# A nanobody against coenzyme PQQ synthesis protein D

A helix-borne phenylalanine marked the heart of the binding site on the target, coenzyme PQQ synthesis protein D from Bacillota. Hydrophobic residues lay beside it, with acidic side chains and a stretch of loop close by. All structures and binding outcomes here were predicted by computer, and none was measured.

Target sequence: MKRNTDFMLRDIAGEVILVPTGAATQQFNGMITLNEVAAFIWKNLDESKSKEALVDKIMDEFEVDEETARTDVEGFVGALYEHGLVLDE

Starting nanobody (VHH): QVQLVESGGGLVQAGGSLRLSCAASGRTDSIVLMGWYRQAPGKQRELVAAIALFRITNYGDFVKGRFTISRGNAKNTVYLQMNSLSVEDTAVYYCAATSNLNVLDGRATAEDYDYWGQGTQVTVSS

Predicted starting complex, target first:
């Protein structure tokens, strides 16, 4: 899995956002605000080989139990795939 | 295609408690936000509580700590624990869900939700 490079990460006034660029502007007409954990996932997404690796990184960085981390990583990554923000390698 | 089914509504005396449940089925693997809205007769639908990924929660101002939203073991179920109920809490309570990425911070309006349940009636008697 890899990030679509048409989305750029910005930190603006303490908010972390994804800004669509290029072809992504045809599908998205606004910025996507990320919470702290979602931003962490995005930053670590290309480096991680699997959803399981992301779960492990989240549990190392945040106070969260394994079941919550697994559930929410699957939900977030699933939504990213559905909307074309993450692509298959 | 997500279907939402509410349960747990009913008649309760003021000061009492109810627990509402919402079960999601279908293509639920990309849901990023679930919530509860309510509508009393003659009023607009208003936010009760919402829960986003990673346990980010928001509550309507009228909740004042009385209600708690939570997620069940299956990621497709949310609960609303309602305590210290009053007559003003009488309404139809609706479950809602979305995969819309623009609401990952949990800040959403009713228009941001793609899926709605049929509602469950909560009636609080004095």
């Amino acid at each position: 899995m890899k990030r679509n490079t048409d989305f750029m990460l910005r930190d603006i006034a303490g908010e972390v956002i994804l800004v669509p660029t290029g072809a992504a502007t045809q599908q998205f007409n606004g910025m996507i605000t990320l919470n702290e954990v979602a931003a962490f996932i995005w930053k670590n997404l290309d480096e991680s080989k699997s959803k399981e690796a992301l779960v492990d990184k989240i549990m190392d960085e945040f106070e969260v139990d394994e079941e919550t981390a697994r559930t929410d990583v699957e939900g977030f990554v699933g939504a990213l795939y559905e909307h074309g923000l993450v692509l298959d390698e | 295609q997500v279907q939402l089914v509410e349960s747990g509504g009913g008649l309760v005396q003021a000061g009492g408690s109810l627990r509402l449940s919402c079960a999601a089925s279908g293509r639920t693997d990309s849901i990023v936000l679930m919530g509860w809205y309510r509508q009393a007769p003659g009023k607009q639908r208003e936010l009760v509580a919402a829960i986003a990924l990673f346990r980010i929660t928001n509550y309507g101002d009228f909740v004042k700590g009385r209600f708690t939203i939570s997620r069940g073991n299956a990621k497709n179920t949310v609960y609303l624990q309602m305590n210290s109920l009053s007559v003003e809490d009488t309404a139809v309570y609706y479950c809602a869900a979305t995969s819309n990425l623009n609401v990952l911070d949990g800040r959403a309006t009713a228009e941001d939700y793609d899926y709605w349940g049929q509602g469950t009636q909560v009636t609080v008697s004095s």

Numbering runs sequentially along each chain, without an antibody scheme. Target residues are labelled as such, and all others belong to the binder. Each mutant was built from and compared with the baseline, the best design up to that point.

## The central helix and the loops around it

The first mutant combined D29S, L53F and N102A. Asp29 in CDR1 had grazed target Glu74, Gly75 and Gly78, Leu53 in CDR2 had rested on target Asp72 and Phe76, and Asn102 in CDR3 had brushed target Met31 and Ile32. After these edits, the binder was predicted to hold the target more tightly than the starting design did, and it became the baseline.

Phe53 kept the leucine's contacts and added target Gly75, while Ser29 took over from Ser30 a hydrogen bond to target Glu82. Ala102 made little contact. A glycine leaves room for a flat ring to lie against a helix, which may have helped, though the edits cannot be credited separately.

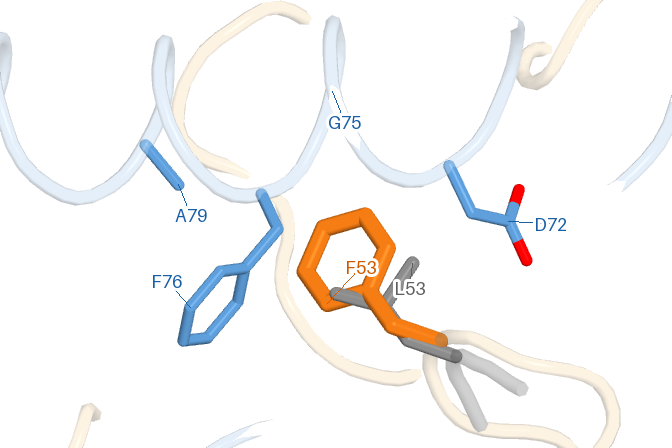
L53F, with the old side chain in gray, the new one in orange, and target Asp72, Gly75, Phe76 and Ala79 in blue. Dashes in these pictures mark polar contacts in a single prediction; the text goes by what most predictions agree on, which may be fewer bonds.

The next mutant carried F54Y and R55H in CDR2. Phe54 had nestled among target Val37, Ile41, Asp72, Val73 and Phe76, and Arg55 had formed a salt bridge with target Asp65 and a hydrogen bond with target Thr68. Owing to these edits, the modelled complex weakened. No reliable pose emerged, but a tyrosine hydroxyl may be costly in such a greasy pocket, and histidine would largely give up the positive charge.

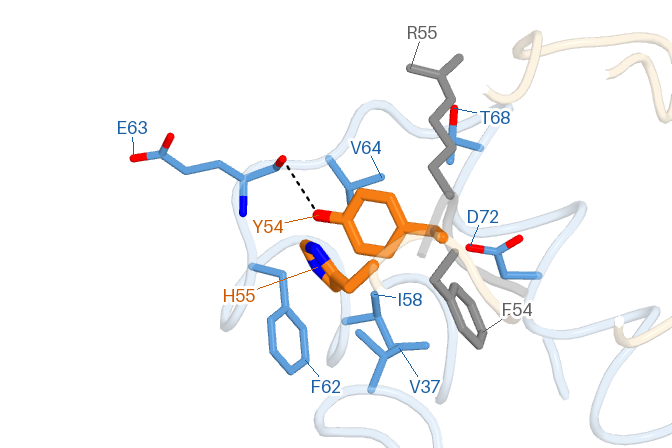
F54Y and R55H near target Val37, Ile58, Thr68 and Asp72.

S29N, F53E and A102Y changed the serine bonded to target Glu82, the ring over target Gly75 and Phe76, and the alanine skimming target Met31. Per the model, binding moved neither up nor down, and the baseline stayed. Asn29 lost the hydrogen bond and Glu53 sat near the like charge of target Asp72. Tyr102, however, spread over target Phe28, Gly30, Met31 and Ile32 and bonded to the backbone of target Asn29. Gains on the loop may have offset losses on the helix.

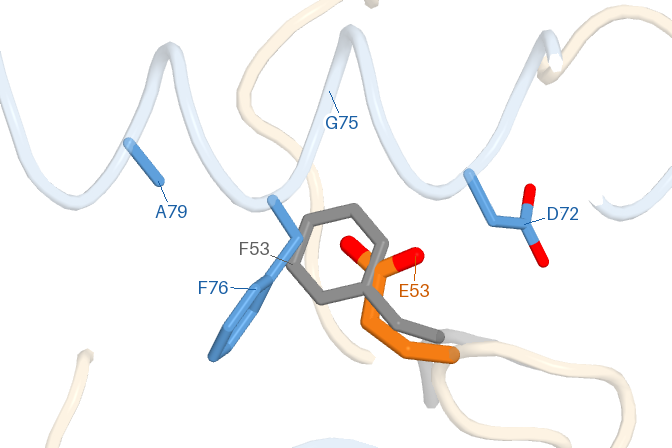
F53E beside target Asp72, Gly75 and Phe76.

S29F and S99H replaced Ser29, at target Glu82, and Ser99 of CDR3, which had a backbone hydrogen bond to target His83. When assessed, this mutant was predicted to perform like the baseline and was not kept. Both new rings made only glancing contact, but Ser30 recovered its bond to target Glu82, perhaps compensating.

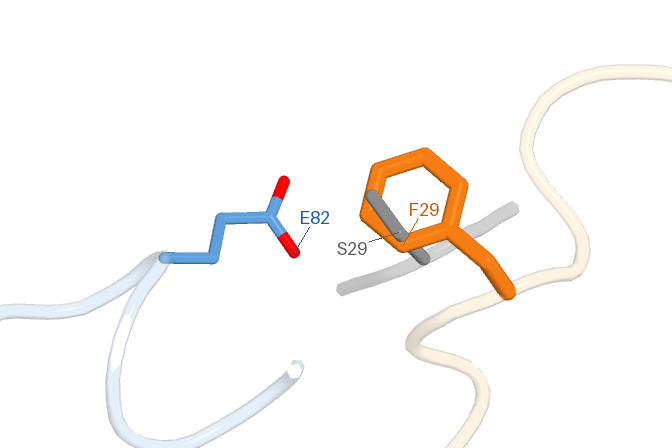
S29F next to target Glu82.

V32E and D105S altered a CDR1 valine at the edge of target Ala79 and a CDR3 aspartate lying against target Thr33. For this mutant, binding was predicted to deteriorate. There was no dependable pose to explain why, although placing a charge beside a nonpolar patch could have contributed.

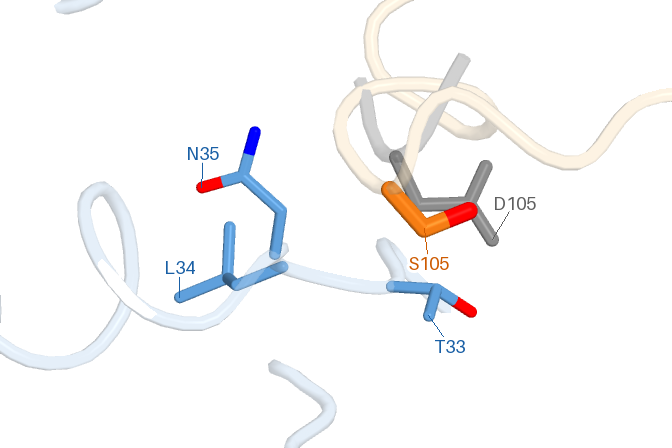
D105S alongside target Thr33, Leu34 and Asn35.

## CDR2 and the hydrophobic pocket

F53D, F54Y and I56L came together in CDR2, where Phe53 had covered the helix, Phe54 had filled the pocket and Ile56 had leaned on target Asn35. After these edits, the binder was expected to hold on far more loosely than the baseline did. It could not be placed with confidence. Repulsion between Asp53 and target Asp72 may have added to the cost of burying a hydroxyl.

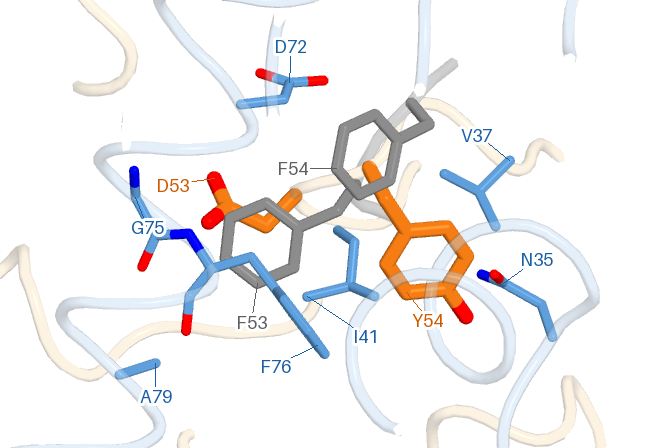
F54Y and F53D laid onto the baseline's pose, near target Val37, Ile41, Asp72 and Phe76.

Another mutant combined S30A, F54M and L104D. Ser30 had touched target Glu82, while Phe54 and Leu104 of CDR3 had both met target Phe76. With these edits, the predicted complex weakened greatly, leaving no trustworthy pose. Methionine lacks the ring's shape and aspartate is charged, so the nonpolar cover around target Phe76 probably suffered.

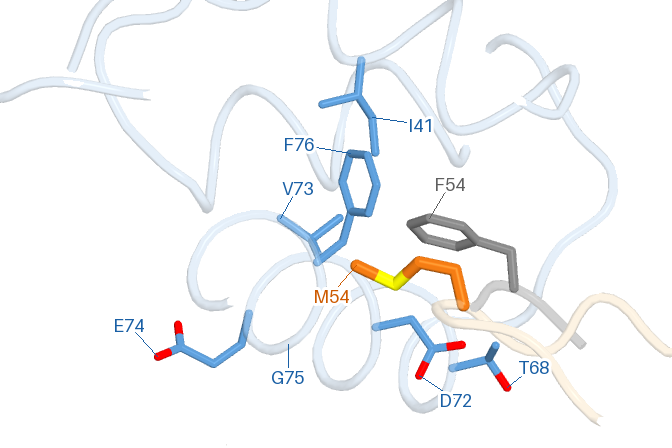
F54M laid onto the baseline's pose, among target Ile41, Asp72, Val73 and Phe76.

F53L and A102L put leucines in place of the ring over target Gly75 and the alanine near target Met31. Computed binding stayed about level, and the baseline was retained. Leu53 reached only target Phe76, while Leu102 found target Gly30. Either the ring mattered little here, or a larger residue at position 102 made up for it.

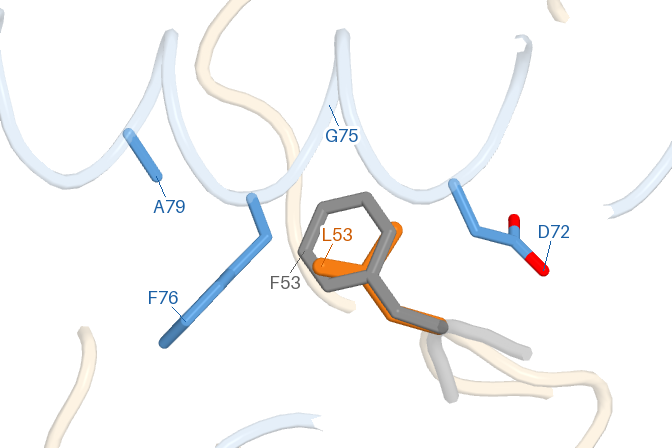
F53L against target Asp72, Gly75 and Phe76.

## The helix end and the polar rim

S99R and V103G both fell in CDR3. Ser99 had its backbone bond to target His83, whereas Val103 had no lasting contact. On assessment, the binder was predicted to outperform the baseline by a wide margin, and both edits were carried forward.

Arg99 kept the backbone bond and added a salt bridge with target Glu82, whose hydrogen bond passed from Ser29 to Ser30. Gly103 still made no steady contact, but neighbouring Leu104 gained a backbone bond to target Asn35. The gain could have come from charge pairing, from a more flexible loop settling into place, or from both.

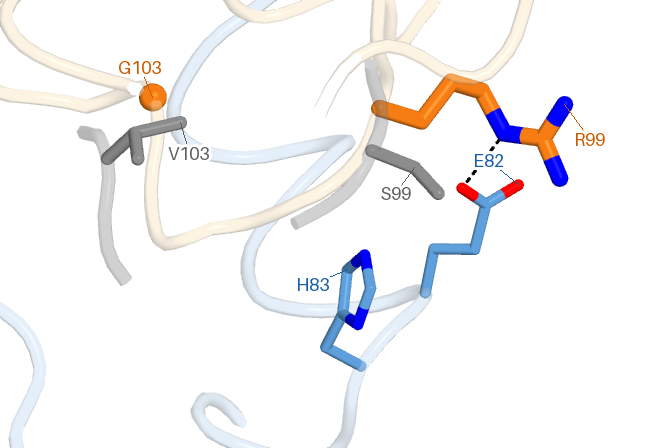
S99R and V103G with target Glu82 and His83.

S30T, R55K and D105N followed. Ser30 had met target Ala79 and Glu82, Arg55 had bonded to target Thr68, and Asp105 had rested on target Thr33. For this mutant, predicted binding improved, making it the baseline.

Thr30 kept the hydrogen bond and fitted against target Gly78, Ala79 and Glu82, and Phe53 now reached target Ala79. Lys55 and Asn105 preserved their predecessors' contacts. Threonine's extra methyl group may have tightened the fit, and shedding a negative charge may have suited this acidic site. Arg99 lost its salt bridge, so that pairing was apparently dispensable.

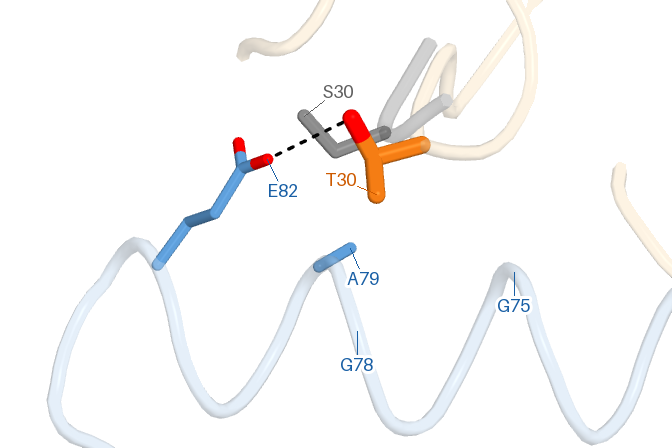
S30T beside target Gly75, Gly78, Ala79 and Glu82.

## Along the helical face

V32F, F54Y and R99Y changed the valine bordering target Ala79, the pocket ring, which now also reached target Ile58, and the arginine at target His83. After these edits, the modelled binder held on far more loosely than the baseline did, with no clear pose. Crowding by the new rings was plausible. Tyr54 had again accompanied a loss, though never as a lone edit.

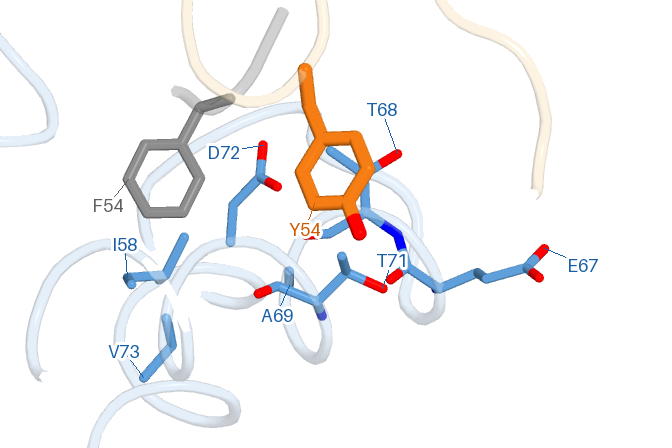
F54Y laid onto the baseline's pose, near target Ile58, Ala69, Asp72 and Val73.

T30S and F53L restored starting residues where Thr30 and Phe53 had together spanned the helix from target Asp72 to Glu82. Owing to this pair, the computed complex weakened. Ser30 kept only the hydrogen bond, Leu53 fell short of target Gly75 and Ala79, and Arg99 lost its bond to target His83. The smaller side chains probably covered the helix less well.

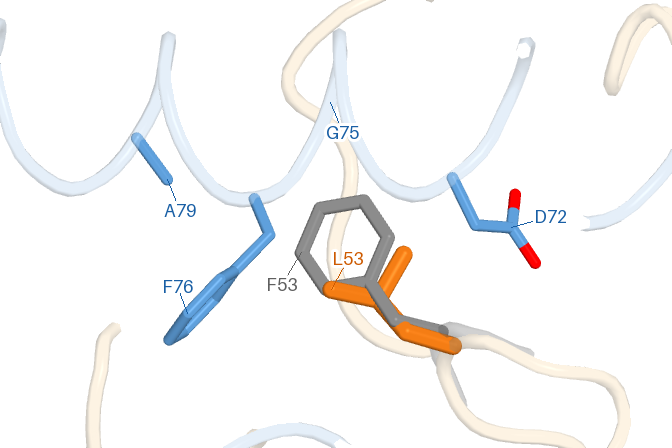
F53L over target Gly75, Phe76 and Ala79.

L33A and K55R changed a CDR1 leucine with no persistent target contact and the lysine bonded to target Thr68. Per the model, binding shifted neither way, and the edits were not adopted. Ala33 also stayed clear of the target, and Arg55 made the same bond as lysine, suggesting that either long, basic side chain served.

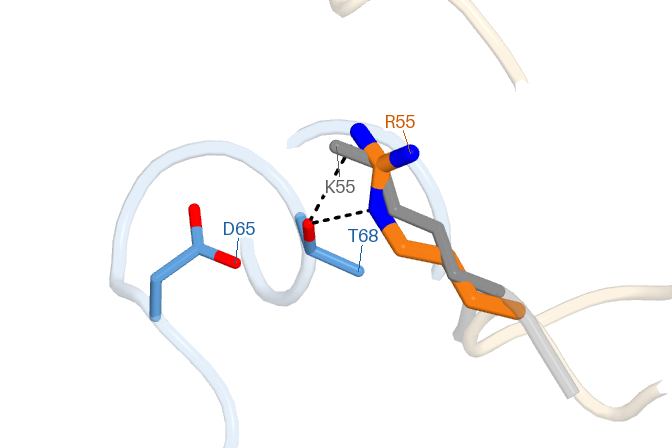
K55R near target Asp65 and Thr68.

## The flanks of the site and its centre

S29I, K55I and L101F spanned all three CDRs. Ser29 had skimmed target Gly75, Lys55 had bonded to target Thr68, and Leu101 had been tucked among target Phe28, Ile32, His83 and Leu85. Once assessed, the mutant was predicted to underperform the baseline badly. Its pose was uncertain, but phenylalanine may have been too bulky for the leucine's niche, and an isoleucine side chain cannot form hydrogen bonds.

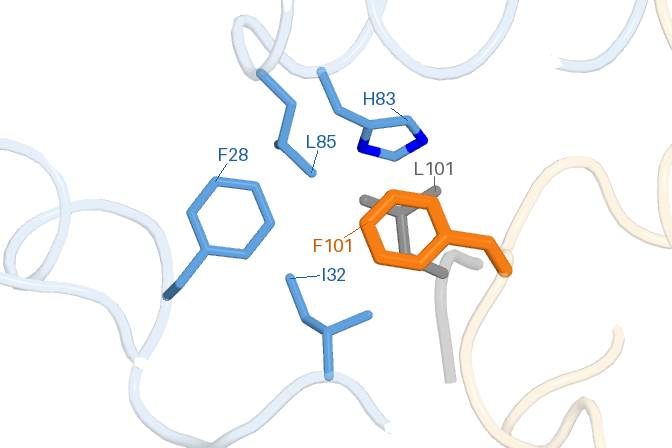
L101F laid onto the baseline's pose, among target Phe28, Ile32, His83 and Leu85.

T30S and V32I lay in CDR1, where Thr30 had engaged target Gly78, Ala79 and Glu82, and Val32 had just reached target Ala79. For this mutant, binding was expected to deteriorate. Ile32 pressed against target Ala79, but Phe53 lost that contact and Ser30 merely brushed target Glu82. The missing methyl group, or competition between Ile32 and Phe53 for space, could account for the decline.

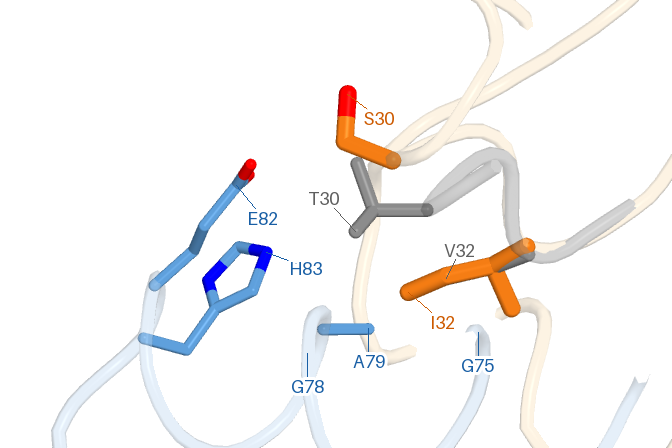
T30S and V32I beside target Gly78, Ala79 and Glu82.

F53L and R99T shortened the ring on the helix and the arginine at target His83. In the model, binding moved sharply downward from the baseline. Leu53 retained only target Asp72 and Phe76, Thr99 scarcely met target His83, and the unedited Thr30 let go of target Ala79 and Glu82. These contacts seemed to depend on one another.

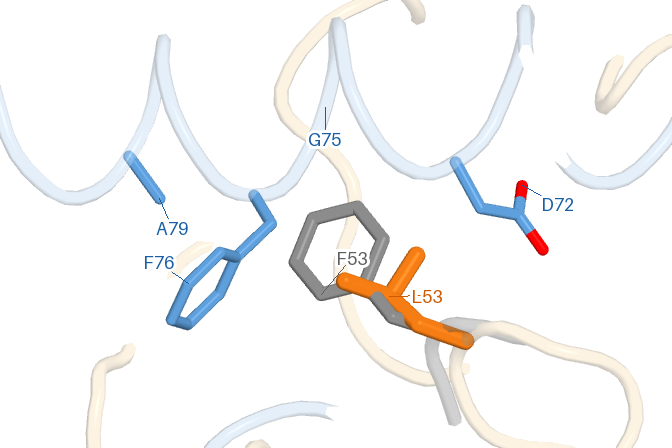
F53L facing target Asp72, Gly75, Phe76 and Ala79.

F53V, I56M and L104Q replaced the same ring, the isoleucine on target Asn35, and the leucine against target Leu34 and Phe76. On assessment, the binder was predicted to fall far short of the baseline. No convincing pose was found, though a short valine and a polar glutamine would plausibly leave target Phe76 poorly covered.

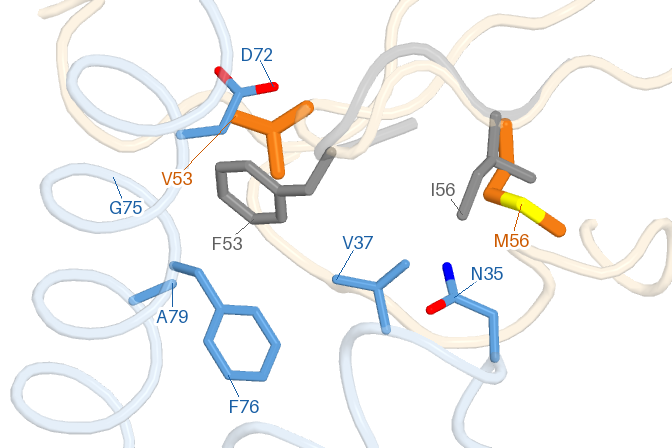
F53V and I56M laid onto the baseline's pose, near target Asn35, Val37, Gly75 and Phe76.

## The whole interface

The best design carried D29S, S30T, L53F, R55K, S99R, N102A, V103G and D105N. It was predicted to bind far better than the starting nanobody, with a confidently modelled interface.

Final sequence: QVQLVESGGGLVQAGGSLRLSCAASGRTSTIVLMGWYRQAPGKQRELVAAIAFFKITNYGDFVKGRFTISRGNAKNTVYLQMNSLSVEDTAVYYCAATRNLAGLNGRATAEDYDYWGQGTQVTVSS

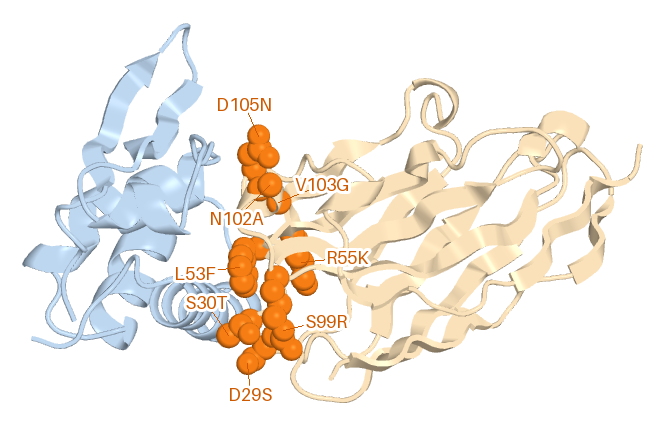
The final complex, with the target in pale blue, the binder in pale orange and the side chains that differ from the start as orange spheres.

The predictions favored a nonpolar core around target Phe76: Phe54 in the pocket, Phe53 across target Gly75 and Ala79, and Leu104 alongside, with Leu101 in the neighbouring niche. Leucine or glutamate at position 53 was tolerated only in mutants that also enlarged residue 102.

At the rim, they favored threonine at 30 for target Glu82, lysine or arginine at 55 for target Thr68, and Arg99 together with Gly103. Ile56 and Asn105 met the target's loop, while framework Arg71 and Asn73 paired with target Asp72 and Glu67, respectively.

The predictions argued against replacing Phe54, enlarging Leu101, making position 104 polar, trimming Thr30 to serine, or adding bulk or charge at position 32. Because every mutant carried several edits, each of these preferences remains an inference from combinations.